The target is a CdiI immunity protein domain-containing protein from Pseudomonas.

Target sequence: MSTEFPELHDFFGAYFHQDWPDEHGTAEEVLDAFLAESDVDDLRAIQQELNDLIERRKDESELRAYLLRELSCYYSYWIAWGTGEAWLRHIARRLSSRVDR

Starting nanobody binder, numbered sequentially along the chain: QVQLVETGGGLVQPGGSLRLSCTASGFPIRKATMNWVRQAPGKGLEWLSGIFRFVGASYYADSVKGRFTISRDNAKNTLYLQMNSLQPDDTAVYFCAKSDRGVNFGYIDEDLYIWGQGTQVTVSS

The two are predicted to dock like this:
Amino acid sequence: MSTEFPELHDFFGAYFHQDWPDEHGTAEEVLDAFLAESDVDDLRAIQQELNDLIERRKDESELRAYLLRELSCYYSYWIAWGTGEAWLRHIARRLSSRVDR
Amino acid sequence: QVQLVETGGGLVQPGGSLRLSCTASGFPIRKATMNWVRQAPGKGLEWLSGIFRFVGASYYADSVKGRFTISRDNAKNTLYLQMNSLQPDDTAVYFCAKSDRGVNFGYIDEDLYIWGQGTQVTVSS
Repeated sequence: MSTEFPELHDFFGAYFHQDWPDEHGTAEEVLDAFLAESDVDDLRAIQQELNDLIERRKDESELRAYLLRELSCYYSYWIAWGTGEAWLRHIARRLSSRVDR
Repeated sequence: QVQLVETGGGLVQPGGSLRLSCTASGFPIRKATMNWVRQAPGKGLEWLSGIFRFVGASYYADSVKGRFTISRDNAKNTLYLQMNSLQPDDTAVYFCAKSDRGVNFGYIDEDLYIWGQGTQVTVSS
């Protein structure tokens, strides 16, 4: 299936796949690995799509379903972050710190 | 022009091993989501394995998990499939394929892929 956000789809599928806790102890360690391993062009493409998704202002019920089902994210972010918007804005801040240097 | 060329197929005895290669041209393989797919005689396409353009997890169909390993060499612009413990029902034409971004592994809509010509693998006594 194609998605409206192909860069985010591939990012979440690659890093927050079904077995992600076996490879990294925490979601922050997953983000650390992603930011260290990825080239700047990939980071900028993901940053653009992430900002676009945030600007959609989906409510939490809609955003959770979208992340888990359409974008193949297997991380239960609500336990640590409360809302998907909070978690996505955190990722956006991490990306900005890496890309905007 | 985007092109994929598979090599390394051939005849092998049951229990044997082969390594398939897929050389890409027209794009850097490190920027692509790449797949191996096979078609046994008289059957449809079966997705086997994929690797995202990110440095991340490789994915495998249950039928080959533990026996096959996907990898790539970005410097040579080449995708590999190491196949171990081959059995007669692994006999097929094996295709290297570049999928569009956002395509789920295991979902085969041929229009969402760019295909190589395939290489024949035959496992026989």

All structures and outcomes here reflect how a structure prediction model sees the interface, and none is a laboratory measurement.

Step 1. In the binder, K31 of CDR1 forms a salt bridge with target D39, and the backbone of G102 in CDR3 hydrogen-bonds to target D10. What does K31R/G102S do?

Prediction: It is expected to weaken binding, so the starting sequence remains the working design. The variant cannot be placed reliably on the target. Arginine keeps the charge, which casts suspicion on the added serine side chain, though neither mutation is tested alone.

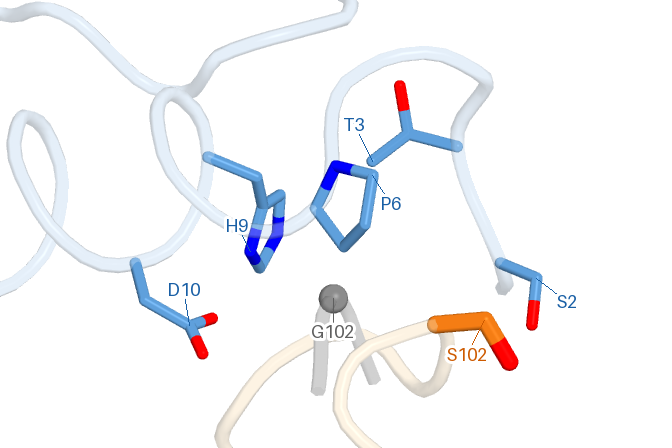
G102S overlaid on the earlier pose near target P6, H9 and D10, with the old residue gray, the new orange and the target's blue. In every panel, a dashed line is a polar contact in that particular model; a bond that most other predictions lack is treated as absent in the text.

Step 2. In CDR3, R101 rests against target E7 and pairs with its charge, while V103 grazes target M1 and H9. How does R101Y/V103L fare?

Prediction: The result is a large predicted loss. No dependable structure shows why, but a bulky ring and a longer hydrophobic side chain may fit this stretch poorly.

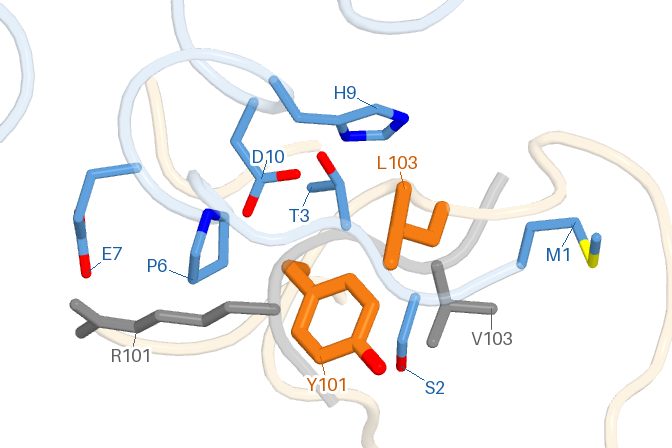
R101Y/V103L overlaid on the earlier pose near target M1, E7 and H9.

Step 3. R53 in CDR2 makes salt bridges with target E7, D10 and D42, and Y107 in CDR3 leans on target M1. What follows from R53N/Y107A?

Prediction: Binding is predicted to weaken, and the binder's placement becomes uncertain. Short, neutral asparagine probably cannot serve three acidic groups as arginine does, though losing the tyrosine ring could also matter.

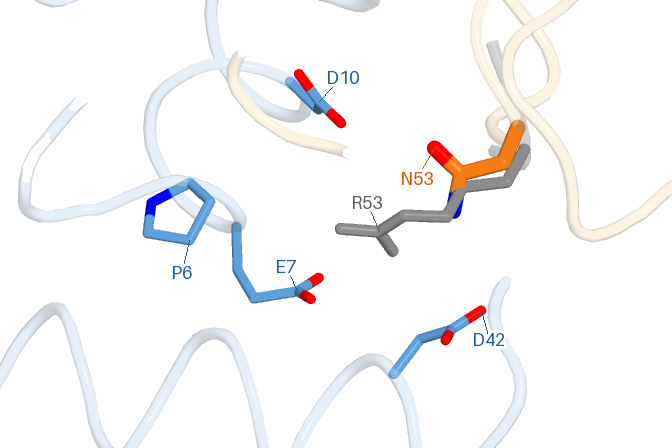
R53N beside target E7, D10 and D42.

Step 4. What if G102I/Y107F changes both the glycine bonded to target D10 and the tyrosine against target M1?

Prediction: This pair is predicted to weaken binding greatly, leaving no trustworthy pose. Phenylalanine drops only a hydroxyl, so the likelier cause is branched isoleucine crowding a backbone that lies close to the target helix.

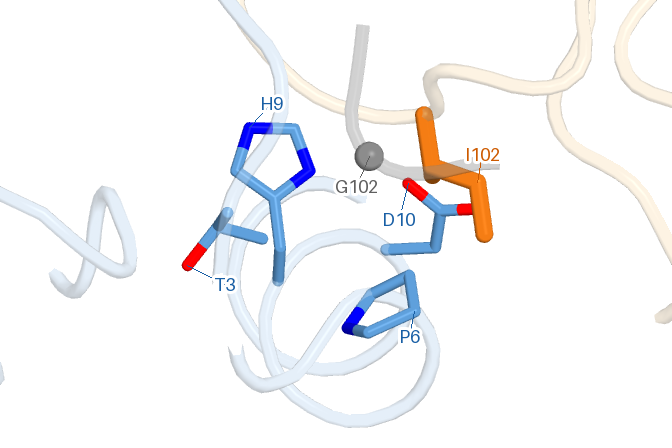
G102I overlaid on the earlier pose near target P6, H9 and D10.

Step 5. A57 in CDR2 touches target H17, and G102 holds its backbone bond to target D10. What comes of A57Y/G102Y?

Prediction: The two tyrosines bring a predicted loss, with their contacts unresolved. Another setback involving binder position 102 suggests that it needs glycine's small size or flexibility, and says little about A57Y itself.

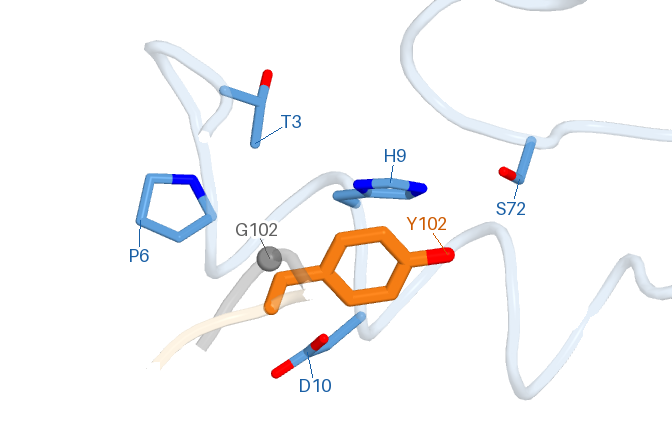
G102Y beside target H9, D10 and S72.

Step 6. Y59 in CDR2 hydrogen-bonds to the backbone of target G13. How does Y59T/G102T do, altering it along with the glycine at target D10?

Prediction: Weaker binding is predicted, without a reliable pose. Threonine has a hydroxyl but is probably too short to replace Y59's bond, and it may crowd the loop at position 102.

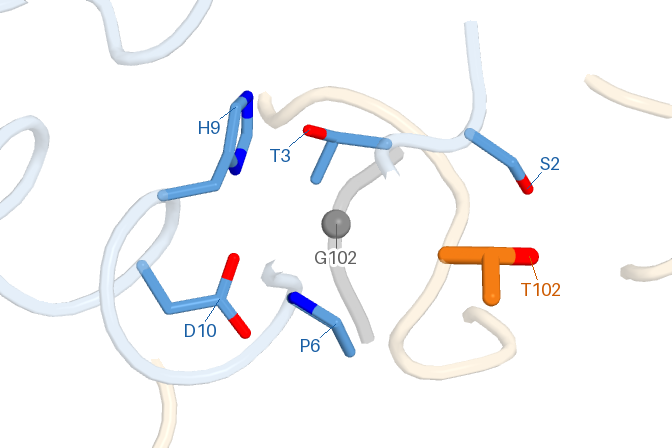
G102T overlaid on the earlier pose near target P6, H9 and D10.

Step 7. K31 pairs with target D39, and F54 in CDR2 nestles among the target's helical residues D10, F11, A14, Y15, D42 and I46. What is the effect of K31N/F54Y?

Prediction: It gives a predicted loss, and the new contacts are uncertain. Asparagine gives up a positive charge beside an acid, while tyrosine's hydroxyl may be costly to bury in a partly hydrophobic pocket.

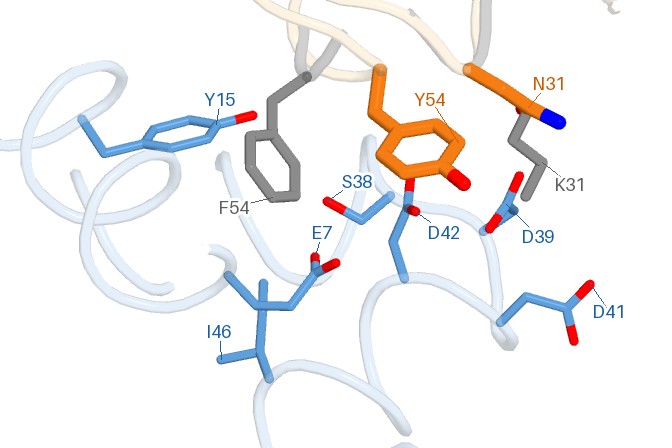
K31N/F54Y overlaid on the earlier pose near target Y15, D39, D42 and I46.

Step 8. F52 in CDR2 lies across target D10, G13 and A14, next to R53 and its three salt bridges. Where does F52I/R53K lead?

Prediction: It leads to a large predicted loss and no settled pose. A flat ring plausibly covers the helix's small glycine and alanine better than isoleucine does. Lysine keeps the charge but lacks the broad guanidinium group that lets arginine engage several acids.

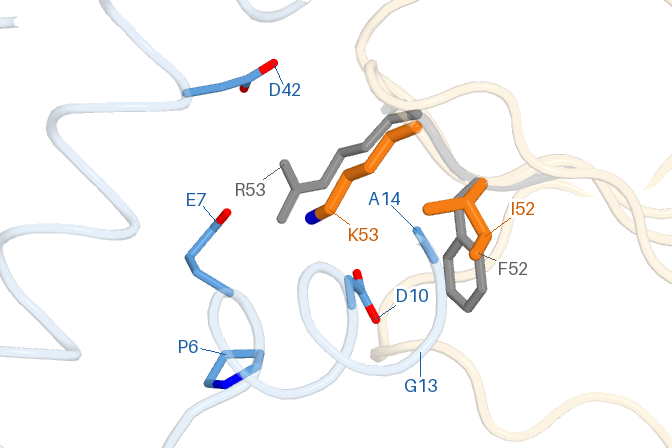
F52I/R53K overlaid on the earlier pose near target E7, D10, G13 and D42.

Step 9. V55 in CDR2 touches target E37 and makes a backbone hydrogen bond to target Y15. What happens when F52H/V55M replaces it and the ring over target G13?

Prediction: The variant is predicted to bind more weakly, and its position is unclear. Histidine may be too small or polar for the patch beneath it, or methionine too long for its site.

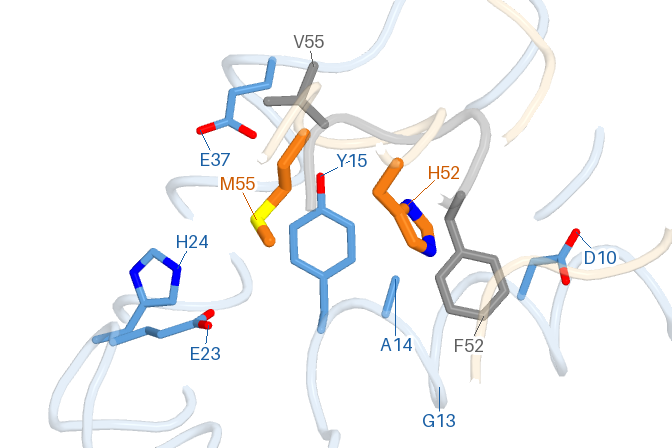
F52H/V55M beside target G13, A14, Y15 and E37.

Step 10. How does F52I/V55K compare, again changing the ring over target G13 and the valine against target E37?

Prediction: This too is a predicted loss. Lysine could in principle pair with target E37, but no credible pose supports that, and removing the aromatic ring may outweigh any attraction.

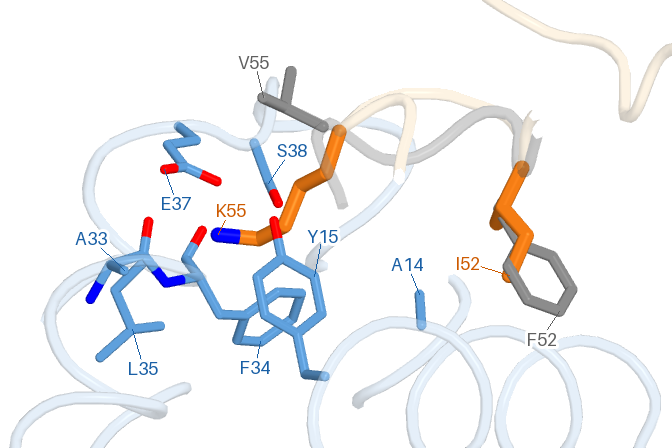
F52I/V55K overlaid on the earlier pose near target A14, Y15 and E37.

Step 11. V55 contacts target Y15 and E37, and R101 has its salt bridge with target E7. What does V55G/R101P do?

Prediction: It yields a predicted gain and becomes the working design. G55 only brushes target Y15 and E37, P101 skims target S2, P6 and D10, and binder F54 loses its packing against target A14. These contacts do not explain the gain. Glycine might relax the CDR2 turn, or proline might steady CDR3.

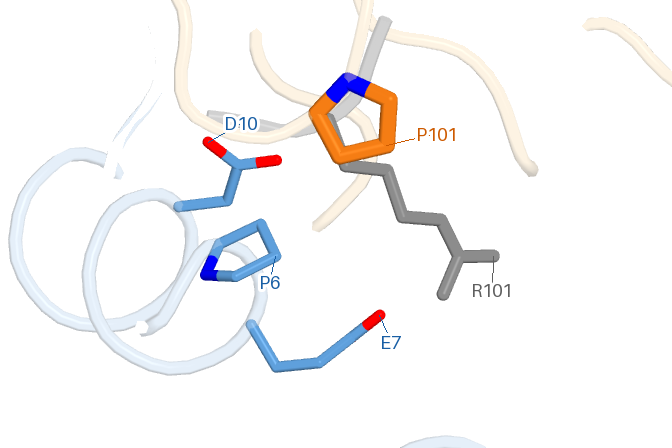
R101P beside target P6, E7 and D10.

Step 12. F54 occupies the pocket at target F11 and I46, while G55 hardly reaches target Y15 and E37. What comes of F54Y/G55H?

Prediction: The mutations are predicted to weaken binding. Y54 stays in the pocket and hydrogen-bonds to target E7, while H55 rests on target A14 and Y15 and bonds to target E23 and E37. The added bonds may not repay the cost of stripping water from polar groups or straining the turn.

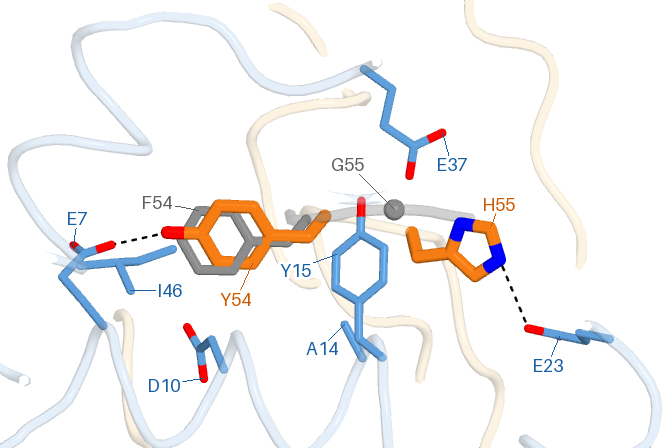
F54Y/G55H beside target E7, Y15, E23, E37 and I46.

Step 13. In the working design, F52 covers target H9, D10, G13 and A14, and A57 touches target A14 and H17. How does F52Y/A57Y fare?

Prediction: It is predicted to strengthen binding greatly, and both mutations join the working design. Y52 keeps the same partners, Y57 lies against target H17 and D19 and hydrogen-bonds to the latter, and binder R30 picks up a salt bridge with target D39, also seen at the start. Y57's reach into the target loop is a plausible cause, though its share cannot be separated from Y52's. The result also points to G102Y as the likelier problem in step 5.

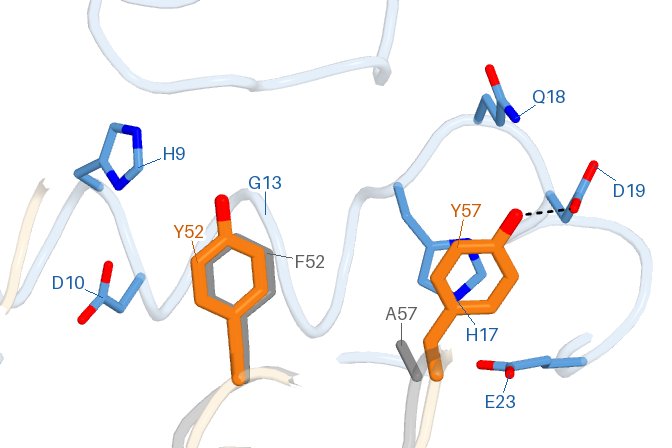
F52Y/A57Y beside target H9, D10, G13, H17 and D19.

Step 14. R30 in CDR1 pairs with target D39, and G55 makes only glancing contact with target A14, Y15 and E37. What follows from R30G/G55I?

Prediction: A large predicted loss follows. G30 has no lasting contact, although I55 presses on target E37, F54 regains target A14 and Y57 adds a hydrogen bond to target Q18. The missing salt bridge, strain at position 55 or both apparently outweigh these additions.

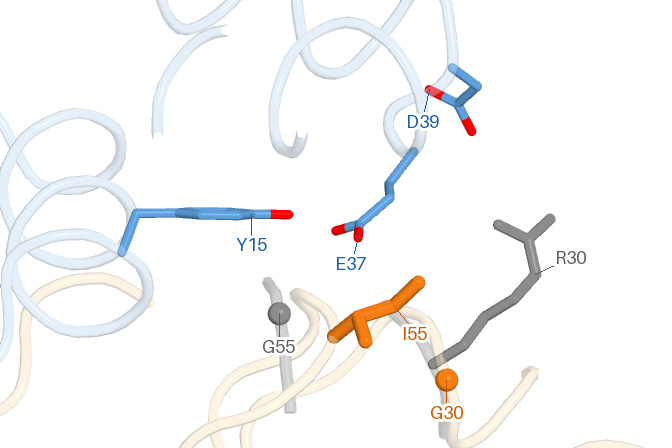
R30G/G55I beside target Y15, E37 and D39.

Step 15. What if R30K/G55F instead replaces the arginine at target D39 and the glycine near target Y15 and E37?

Prediction: Modelled binding is again far weaker. K30 holds no stable contact despite its charge, and F55 scarcely meets target Y15 and E37, although F54 regains target A14. Arginine's reach may matter at position 30, and the new ring seems to add bulk for little return.

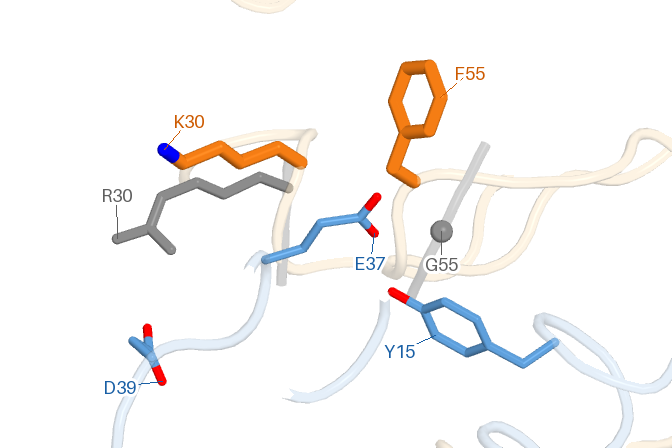
R30K/G55F beside target Y15, E37 and D39.

Step 16. G55 sits lightly by target A14, Y15 and E37, as P101 does by target S2, P6 and D10. What is the effect of G55D/P101L?

Prediction: The predicted loss is large, and the binder finds no convincing placement. Aspartate may be repelled by target E37, and giving up both glycine and proline could alter the shapes of their loops.

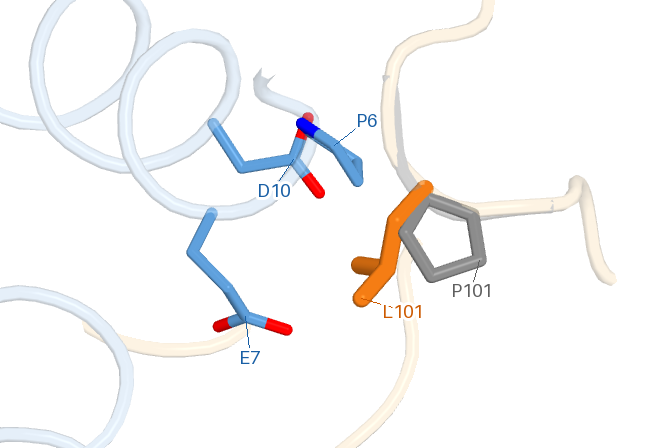
P101L overlaid on the earlier pose near target P6, E7 and D10.

Step 17. In CDR3, V103 brushes target M1, S2 and H9, and N104 hydrogen-bonds to that histidine. Where does V103T/N104I lead?

Prediction: Binding is predicted to weaken sharply. T103 makes only faint contacts, I104 rests on target M1, and binder D109 and D111 bond to that methionine's backbone. A hold on the probably mobile chain end may be a poor trade for the bond to target H9 in the helix.

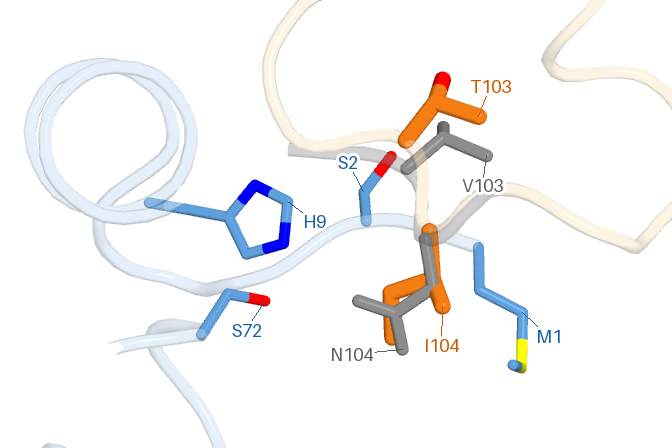
V103T/N104I beside target M1, S2, H9 and S72.

Step 18. Y59 bonds to the backbone of target G13, and V103 lies loosely by target M1, S2 and H9. What does Y59A/V103I do?

Prediction: It produces a predicted loss. I103 settles against target S2, but A59 has no consistent partner. Despite new packing elsewhere, binder Y52 loses target H9 and Y57 loses target D19, suggesting that Y59 also helps position the nearby rings.

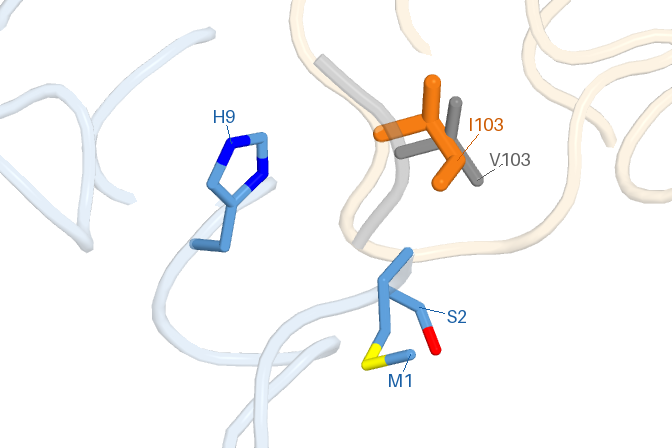
V103I beside target M1, S2 and H9.

The best design overall comes from step 13. It carries F52Y/V55G/A57Y/R101P and shows a large predicted gain over the start, with a confidently modelled interface.

Final sequence: QVQLVETGGGLVQPGGSLRLSCTASGFPIRKATMNWVRQAPGKGLEWLSGIYRFGGYSYYADSVKGRFTISRDNAKNTLYLQMNSLQPDDTAVYFCAKSDPGVNFGYIDEDLYIWGQGTQVTVSS

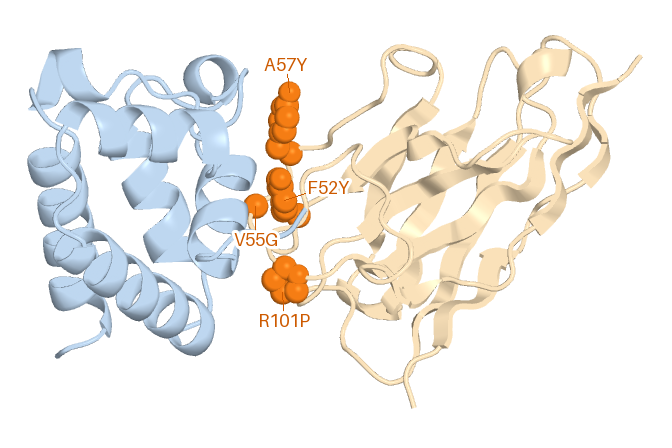
The whole final complex, with the target pale blue, the binder pale orange and side chains that differ from the start as orange spheres.

What does this target want from a binder?

The predictions favor positive charges facing its acids: binder R30 at target D39, K31 at target D39 and D42, and R53 at target E7 and D10. They also favor an aromatic CDR2, with Y52 over target G13 and A14, F54 against target F11 and I46, Y57 reaching target H17 and D19, and Y59 bonded to the backbone of target G13. In CDR3, G102 and N104 supply hydrogen bonds to target D10 and H9, while Y107 covers target M1. Glycine at binder position 55 and proline at 101 are favored together despite little contact, perhaps for loop shape.

Because mutations come in pairs, blame on any single one is tentative. Still, the predictions disfavor binders with a side chain at 102, bulk or negative charge at 55, isoleucine or histidine at 52, tyrosine at 54, or lysine in place of arginine at 30 or 53. Extra contacts alone do not ensure a predicted gain.